User: How does a nanobody grip a helical surface where greasy side chains lie among charged ones that prefer water? My target is a tautomerase cis-CaaD-like domain-containing protein from Helotiales.

Target sequence: MPFYHIHHVTSLSSDQRQALAKFITNLHSQTFNTPSLFVNIKFTHISNAEPEDFFVGGKAVGGKNYILANVRGGGDRGAEAFEGLAEKVEDAWDAVVIGTGGRGRGRGKELHACFVFPGLFGRERGMTLPLAGEDGQWLEDNWYHFEEMAKNGDDEFKDLIEEVGKRSELIGK

Starting nanobody: QVQLVESGGALVQPGGSLRLSCAASGFDIDDGLLRWYRQAPGKEREWVAGMIQGESFTSYEDSVKGRFTISRDDARNTVYLQMNSLKPEDTAVYYCNVLLVDDYWGQGTQVTVSS

Structure prediction before any mutation:
């Protein structure tokens, strides 16, 4: 965790999806001192929307582009941090998908919404994830396991070990 | 210390060219959303150009498209704005902006296009 689910009716190229995923991964990882391994991003293209598949204000509108972000709540994470996170995600969408630095009026490819939800709990790769703010201790407590996974050829854990080596703030030292 | 410093603003004749530079120190621009804004006297600051993840995702305000080019040099940690075919209406203070974890702004550089 986090988990960013990007629902889109706008067609996105492979390059666009990579650009959004990279920006969001770095944004979240650095904002919350979270290893990049924890950041999950899934794209779901909705290609056959009917008018009644999406309603706004009680009116059928077919389909919209939107993002649902499940993030760990608690710790020092206040509403301003999540508001700032959502705004920066919208800026990235505008740059990558629309090709503009601002106003999306009349352009048709706008991100309708970016909702951020506090996740209570998570498991990934058979491990219980730490609560918000406990990443450093959790990394230390499991470090031997991560090293063994990397030695056994798991590229994700090789990348994790490399990242922690470059970003000493992740472990609080 | 974290800083963005613009340079390259000058007085030029209509039809001329300038290249603005924006040097970042204290952080890497690597994965940031790189933007240029400008503010003419008595007007609101307006977006001019943007770039994310290399040349594939550049964008421009309609009035500068085809004349201005945003670029980057990662080795120098620097963002550029190449401005060609300059017009008097391009006269403004130009600001570099990098959005990453924080929203970084430079202090601006003056571009004046006048006969």
């Amino acid at each position: 965790m986090p988990f960013y689910h990007i629902h889109h009716v706008t067609s996105l190229s492979s390059d666009q999806r990579q650009a959004l995923a990279k920006f969001i991964t770095n944004l979240h990882s650095q904002t919350f001192n979270t290893p990049s391994l924890f950041v999950n991003i899934k794209f779901t293209h909705i290609s056959n929307a009917e008018p009644e598949d999406f309603f706004v204000g009680g009116k059928a509108v077919g389909g919209k582009n939107y993002i649902l972000a499940n993030v760990r709540g608690g710790g020092d994470r206040g509403a301003e941090a999540f508001e700032g996170l959502a705004e920066k995600v919208e800026d990235a969408w505008d740059a990558v998908v629309i090709g503009t630095g601002g106003r999306g009026r009349g352009r048709g490819k706008e991100l309708h919404a970016c909702f951020v939800f506090p996740g209570l709990f998570g498991r990934e790769r058979g491990m219980t994830l730490p609560l918000a703010g406990e990443d450093g201790q959790w990394l230390e407590d499991n470090w031997y396991h991560f090293e063994e996974m990397a030695k056994n050829g798991d590229d994700e854990f090789k990348d994790l070990i490399e990242e922690v080596g470059k970003r000493s703030e992740l472990i609080g030292k | 210390q974290v800083q963005l410093v613009e340079s390259g603003g000058a007085l030029v004749q209509p039809g001329g060219s300038l290249r603005l530079s924006c040097a970042a120190s204290g952080f890497d621009i690597d994965d940031g959303l790189l933007r240029w804004y400008r503010q003419a006297p008595g007007k609101e600051r307006e977006w001019v150009a943007g770039m994310i993840q290399g040349e594939s995702f550049t964008s421009y305000e309609d009035s500068v498209k085809g004349r201005f080019t945003i670029s980057r040099d990662d080795a120098r940690n620097t963002v550029y704005l190449q401005m060609n075919s300059l017009k008097p209406e391009d006269t403004a203070v130009y600001y570099c902006n990098v959005l990453l974890v924080d929203d970084y702004w430079g202090q601006g550089t003056q571009v004046t296009v006048s006969s």

Advisor: It has to cover the nonpolar surface without stranding charges away from water or a partner. All structures here are modelled, and every verdict on binding is a prediction drawn from them rather than a measurement. Numbering runs sequentially along each chain, with no antibody scheme.

User: What does L33A do in the first round?

Advisor: It scores far below the starting design. Leu33, in the binder's CDR1, rests against the target's Phe23, Asp91 and Ala95, whereas the alanine variant has no reliable predicted placement. A methyl group is probably too small to fill that space.

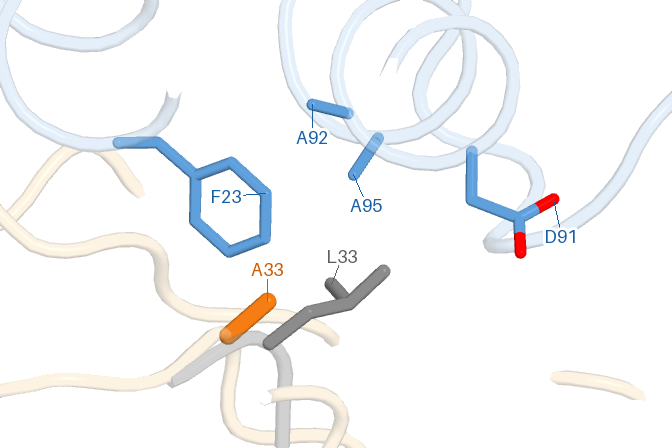
L33A near the target's Phe23, Asp91 and Ala95, with the old side chain gray, the new one orange and target residues blue. The close-ups each come from a single predicted structure, whose polar contacts are dashed; the text goes by what most predictions agree on, which may be fewer bonds.

User: And Q53V, in CDR2?

Advisor: Predicted affinity is essentially unchanged. Gln53 hydrogen-bonds to the backbone of the target's Ala19 and touches Ala19 and Lys22, while valine only grazes Lys22. New contacts elsewhere, including binder Ile52 with Ala19, may compensate.

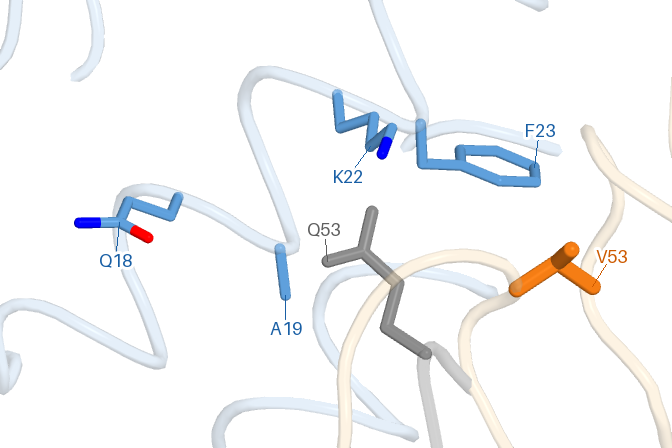
Q53V beside the target's Gln18, Ala19, Lys22 and Phe23.

User: What about F57N, in the same loop?

Advisor: That scores below the start, still the best design so far. Phe57 spreads across the target's Asp15, Gln16, Ala19 and Val96, and with asparagine the complex becomes uncertain. A small polar amide likely cannot replace the broad ring.

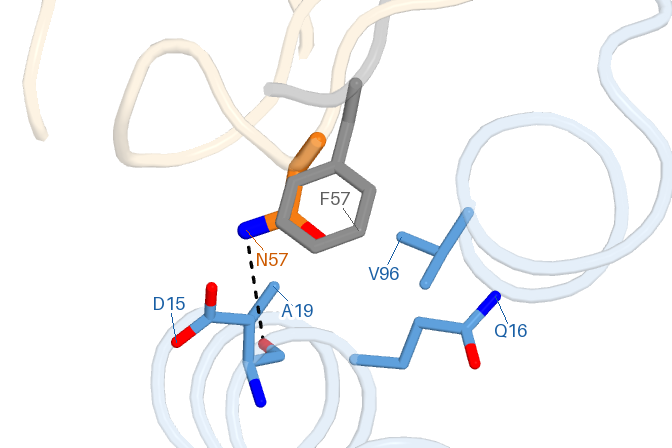
F57N with the target's Asp15, Gln16, Ala19 and Val96.

User: How does D31N fare in CDR1?

Advisor: It scores level with the start. Asparagine loses Asp31's salt bridge to the target's Lys22 but keeps the hydrogen bond and packing with Asn26, suggesting that this bridge adds little.

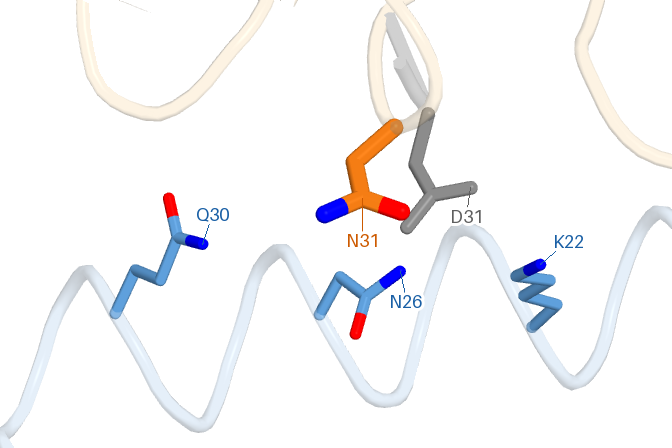
D31N near the target's Lys22, Asn26 and Gln30.

User: What happens with L100I, in CDR3?

Advisor: Predicted affinity holds steady. Leucine only brushes the target's Leu27, Gln30 and Lys88, and isoleucine is similarly loose against Phe23, Leu27 and Gln30. Binder Ile52 gains contact with target Ala95, to no evident benefit.

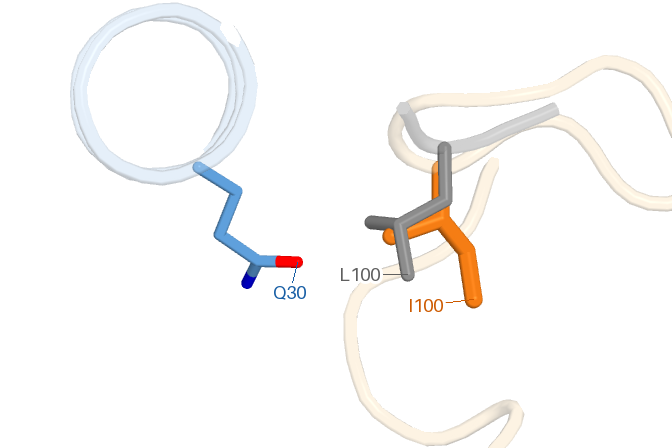
L100I next to the target's Gln30.

User: And S59R, back in CDR2?

Advisor: Predicted affinity is much lower. Ser59 sits against Gly99 in a target loop, and the arginine variant yields no trustworthy arrangement. There may be no room for a long, charged side chain.

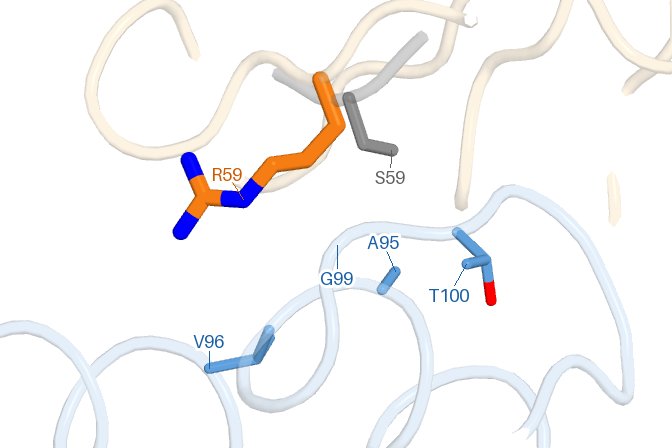
S59R with the target's Ala95, Val96, Gly99 and Thr100.

User: What does D31T do?

Advisor: It scores about even with the start. Threonine still touches the target's Asn26 but gives up both the hydrogen bond and the Lys22 salt bridge. Binder Leu100 settles against target Phe23, Asn26 and Leu27, perhaps offsetting the loss.

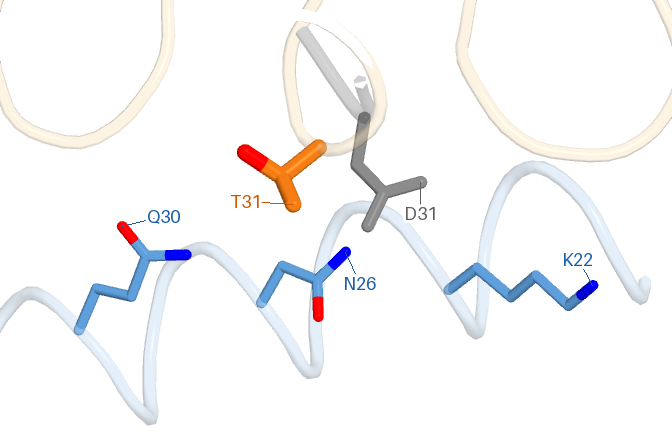
D31T beside the target's Lys22, Asn26 and Gln30.

User: What about R35N, at the end of CDR1?

Advisor: There is no real change in predicted affinity. Arg35 forms a salt bridge with the target's Asp91, while asparagine finds no lasting partner. Binder Leu100 gains a backbone hydrogen bond to target Lys88, so the bridge seems dispensable or replaceable.

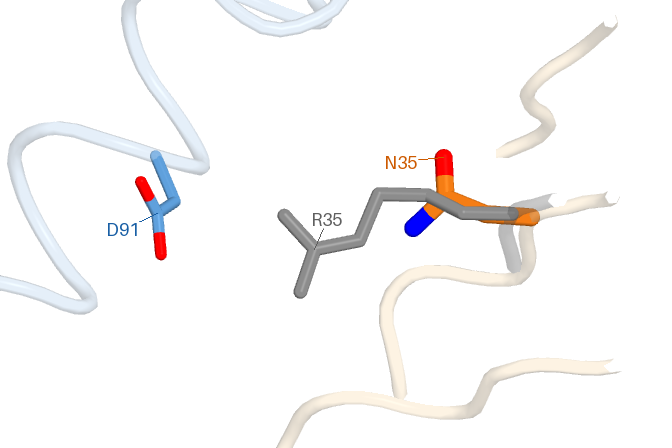
R35N and the target's Asp91.

User: How does L33K compare?

Advisor: It scores far below the start. Leucine's contacts with the target's Phe23, Asp91 and Ala95 give way to a complex that cannot be modelled with confidence. Although Asp91 is close, burying a charge here is probably costly. Together with alanine, this suggests a need for nonpolar bulk.

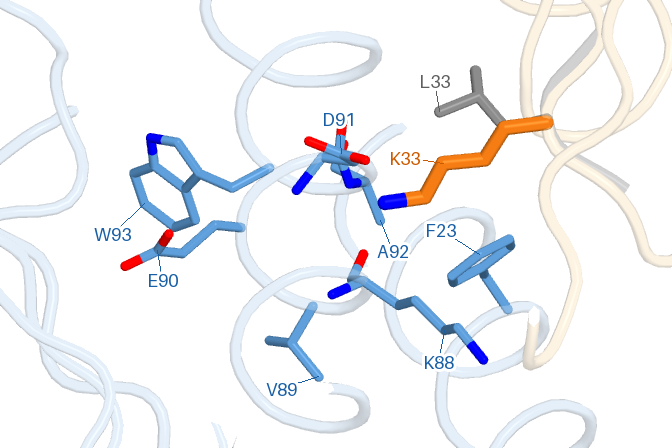
L33K laid onto the earlier design's pose, near the target's Phe23 and residues Lys88 through Trp93.

User: And Q53E?

Advisor: Predicted affinity stays about the same. Glutamate trades the hydrogen bond to the target's Ala19 backbone for a salt bridge with Lys22, while still touching Ala19. The exchange looks even, and the starting design remains the best so far.

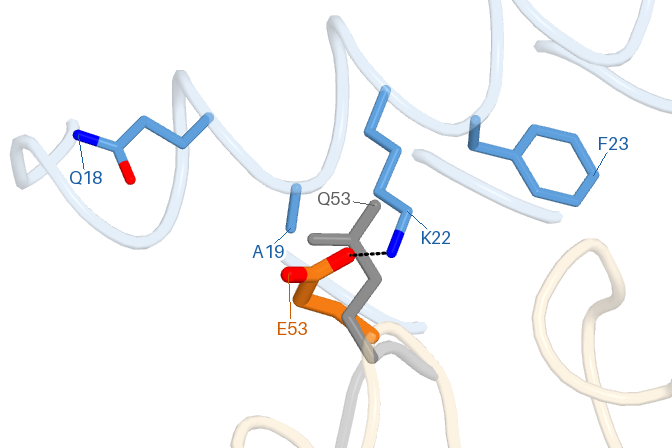
Q53E near the target's Gln18, Ala19, Lys22 and Phe23.

User: What happens with Q53D?

Advisor: This scores above the start and is carried forward. Aspartate also replaces the backbone hydrogen bond with a Lys22 salt bridge and keeps touching Ala19, while binder Ile52 gains contact with target Ala95. Glutamate makes the same bridge without a gain, so the shorter side chain may hold the charge in a better position.

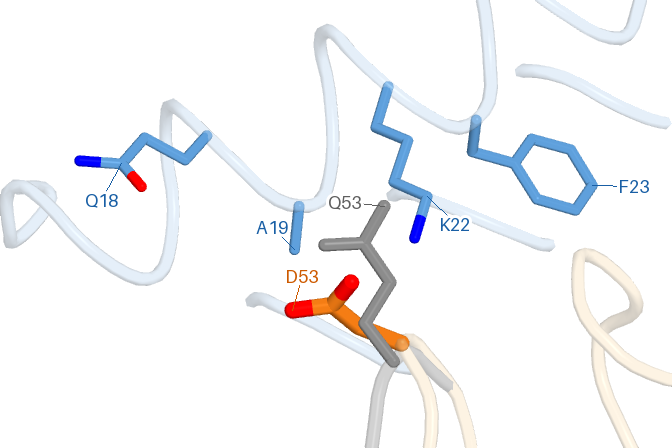
Q53D with the target's Gln18, Ala19, Lys22 and Phe23.

User: What does D102N, in CDR3, do on top of that?

Advisor: Predicted affinity is higher, making Q53D+D102N the best design so far. Both side chains only skim the target's Lys88, so direct contacts do not explain it. Binder Leu100 now lies against target Phe23, Asn26 and Leu27, hinting that the loop seats better, though D31T brings those contacts without a gain.

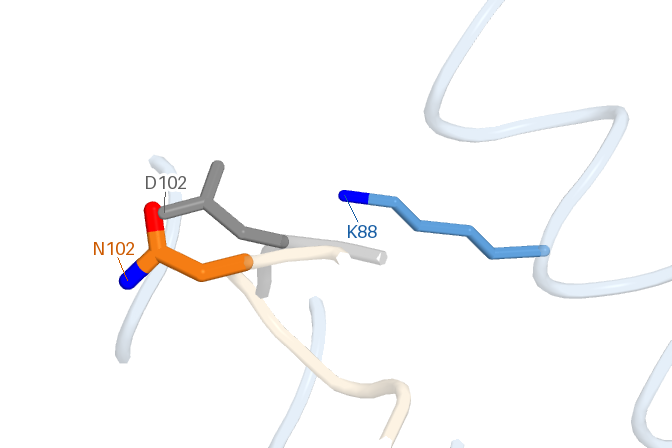
D102N beside the target's Lys88.

User: And adding L100F?

Advisor: It scores above the best design so far and is kept. Phenylalanine retains leucine's contacts with the target's Phe23, Asn26 and Leu27 and the backbone hydrogen bond to Lys88, and also reaches Gln30. Binder Leu33 loses touch with Phe23, but the larger ring plausibly covers this helix more fully.

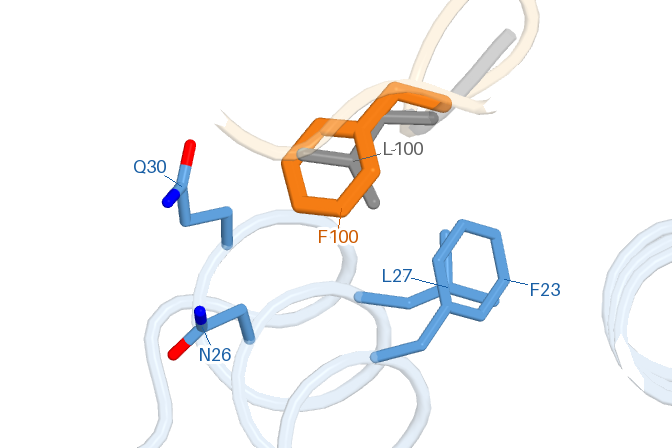
L100F with the target's Phe23, Asn26, Leu27 and Gln30.

User: What about F100Y?

Advisor: Predicted affinity is lower, so phenylalanine stays. Tyrosine gains a hydrogen bond to the target's Asn26 backbone but loses Phe23 and Leu27. Binder Asp31 also loses its packing with target Asn26, and binder Val101 with target Thr31. The hydroxyl may draw the ring off the nonpolar patch.

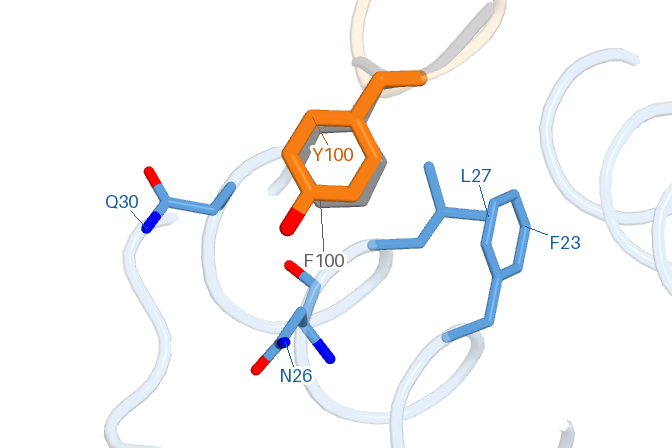
F100Y near the target's Phe23, Asn26, Leu27 and Gln30.

User: And N102S?

Advisor: It scores on a par with the best design so far and is not adopted. Serine, like asparagine, makes only glancing contact with the target's Lys88. Removing aspartate's charge may matter more than which small polar residue replaces it.

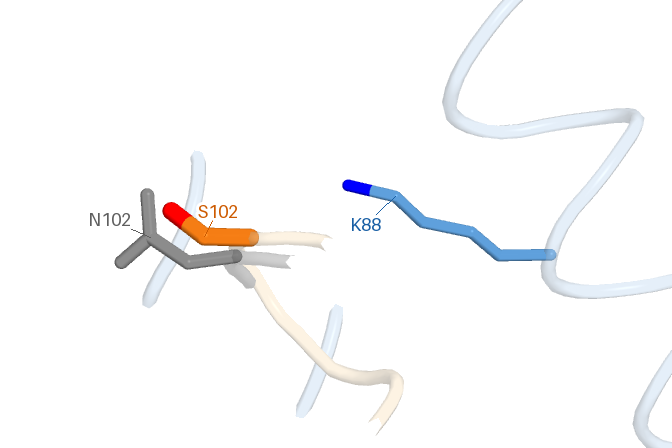
N102S next to the target's Lys88.

User: Which design is best overall, and what does this target want?

Advisor: Q53D+L100F+D102N scores far above the start, with a confidently predicted interface.

Final nanobody: QVQLVESGGALVQPGGSLRLSCAASGFDIDDGLLRWYRQAPGKEREWVAGMIDGESFTSYEDSVKGRFTISRDDARNTVYLQMNSLKPEDTAVYYCNVLFVNDYWGQGTQVTVSS

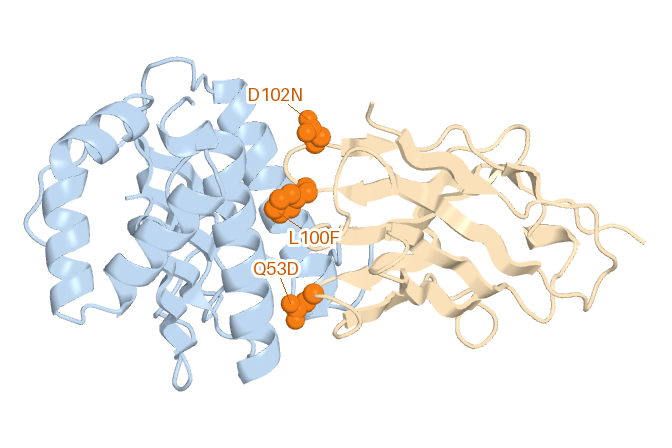
The whole final complex, with the target pale blue, the binder pale orange and side chains that differ from the start as orange spheres.

The predictions favor a nonpolar core on the binder: Leu33 against the target's Asp91 and Ala95, Phe57 across Ala19 and Val96, and Phe100 over Phe23 and Leu27. Binder Trp47, Ile52, Leu99 and Val101 also make contact but are untested.

Around that core, they favor a short acid at binder position 53 facing the target's Lys22, a small residue at 59 and a neutral polar one at 102. Binder positions 31 and 35 tolerate the neutral replacements tried, despite losing salt bridges. They disfavor shrinking or charging Leu33, replacing Phe57 with a small polar residue, putting arginine at 59 and adding a hydroxyl to Phe100.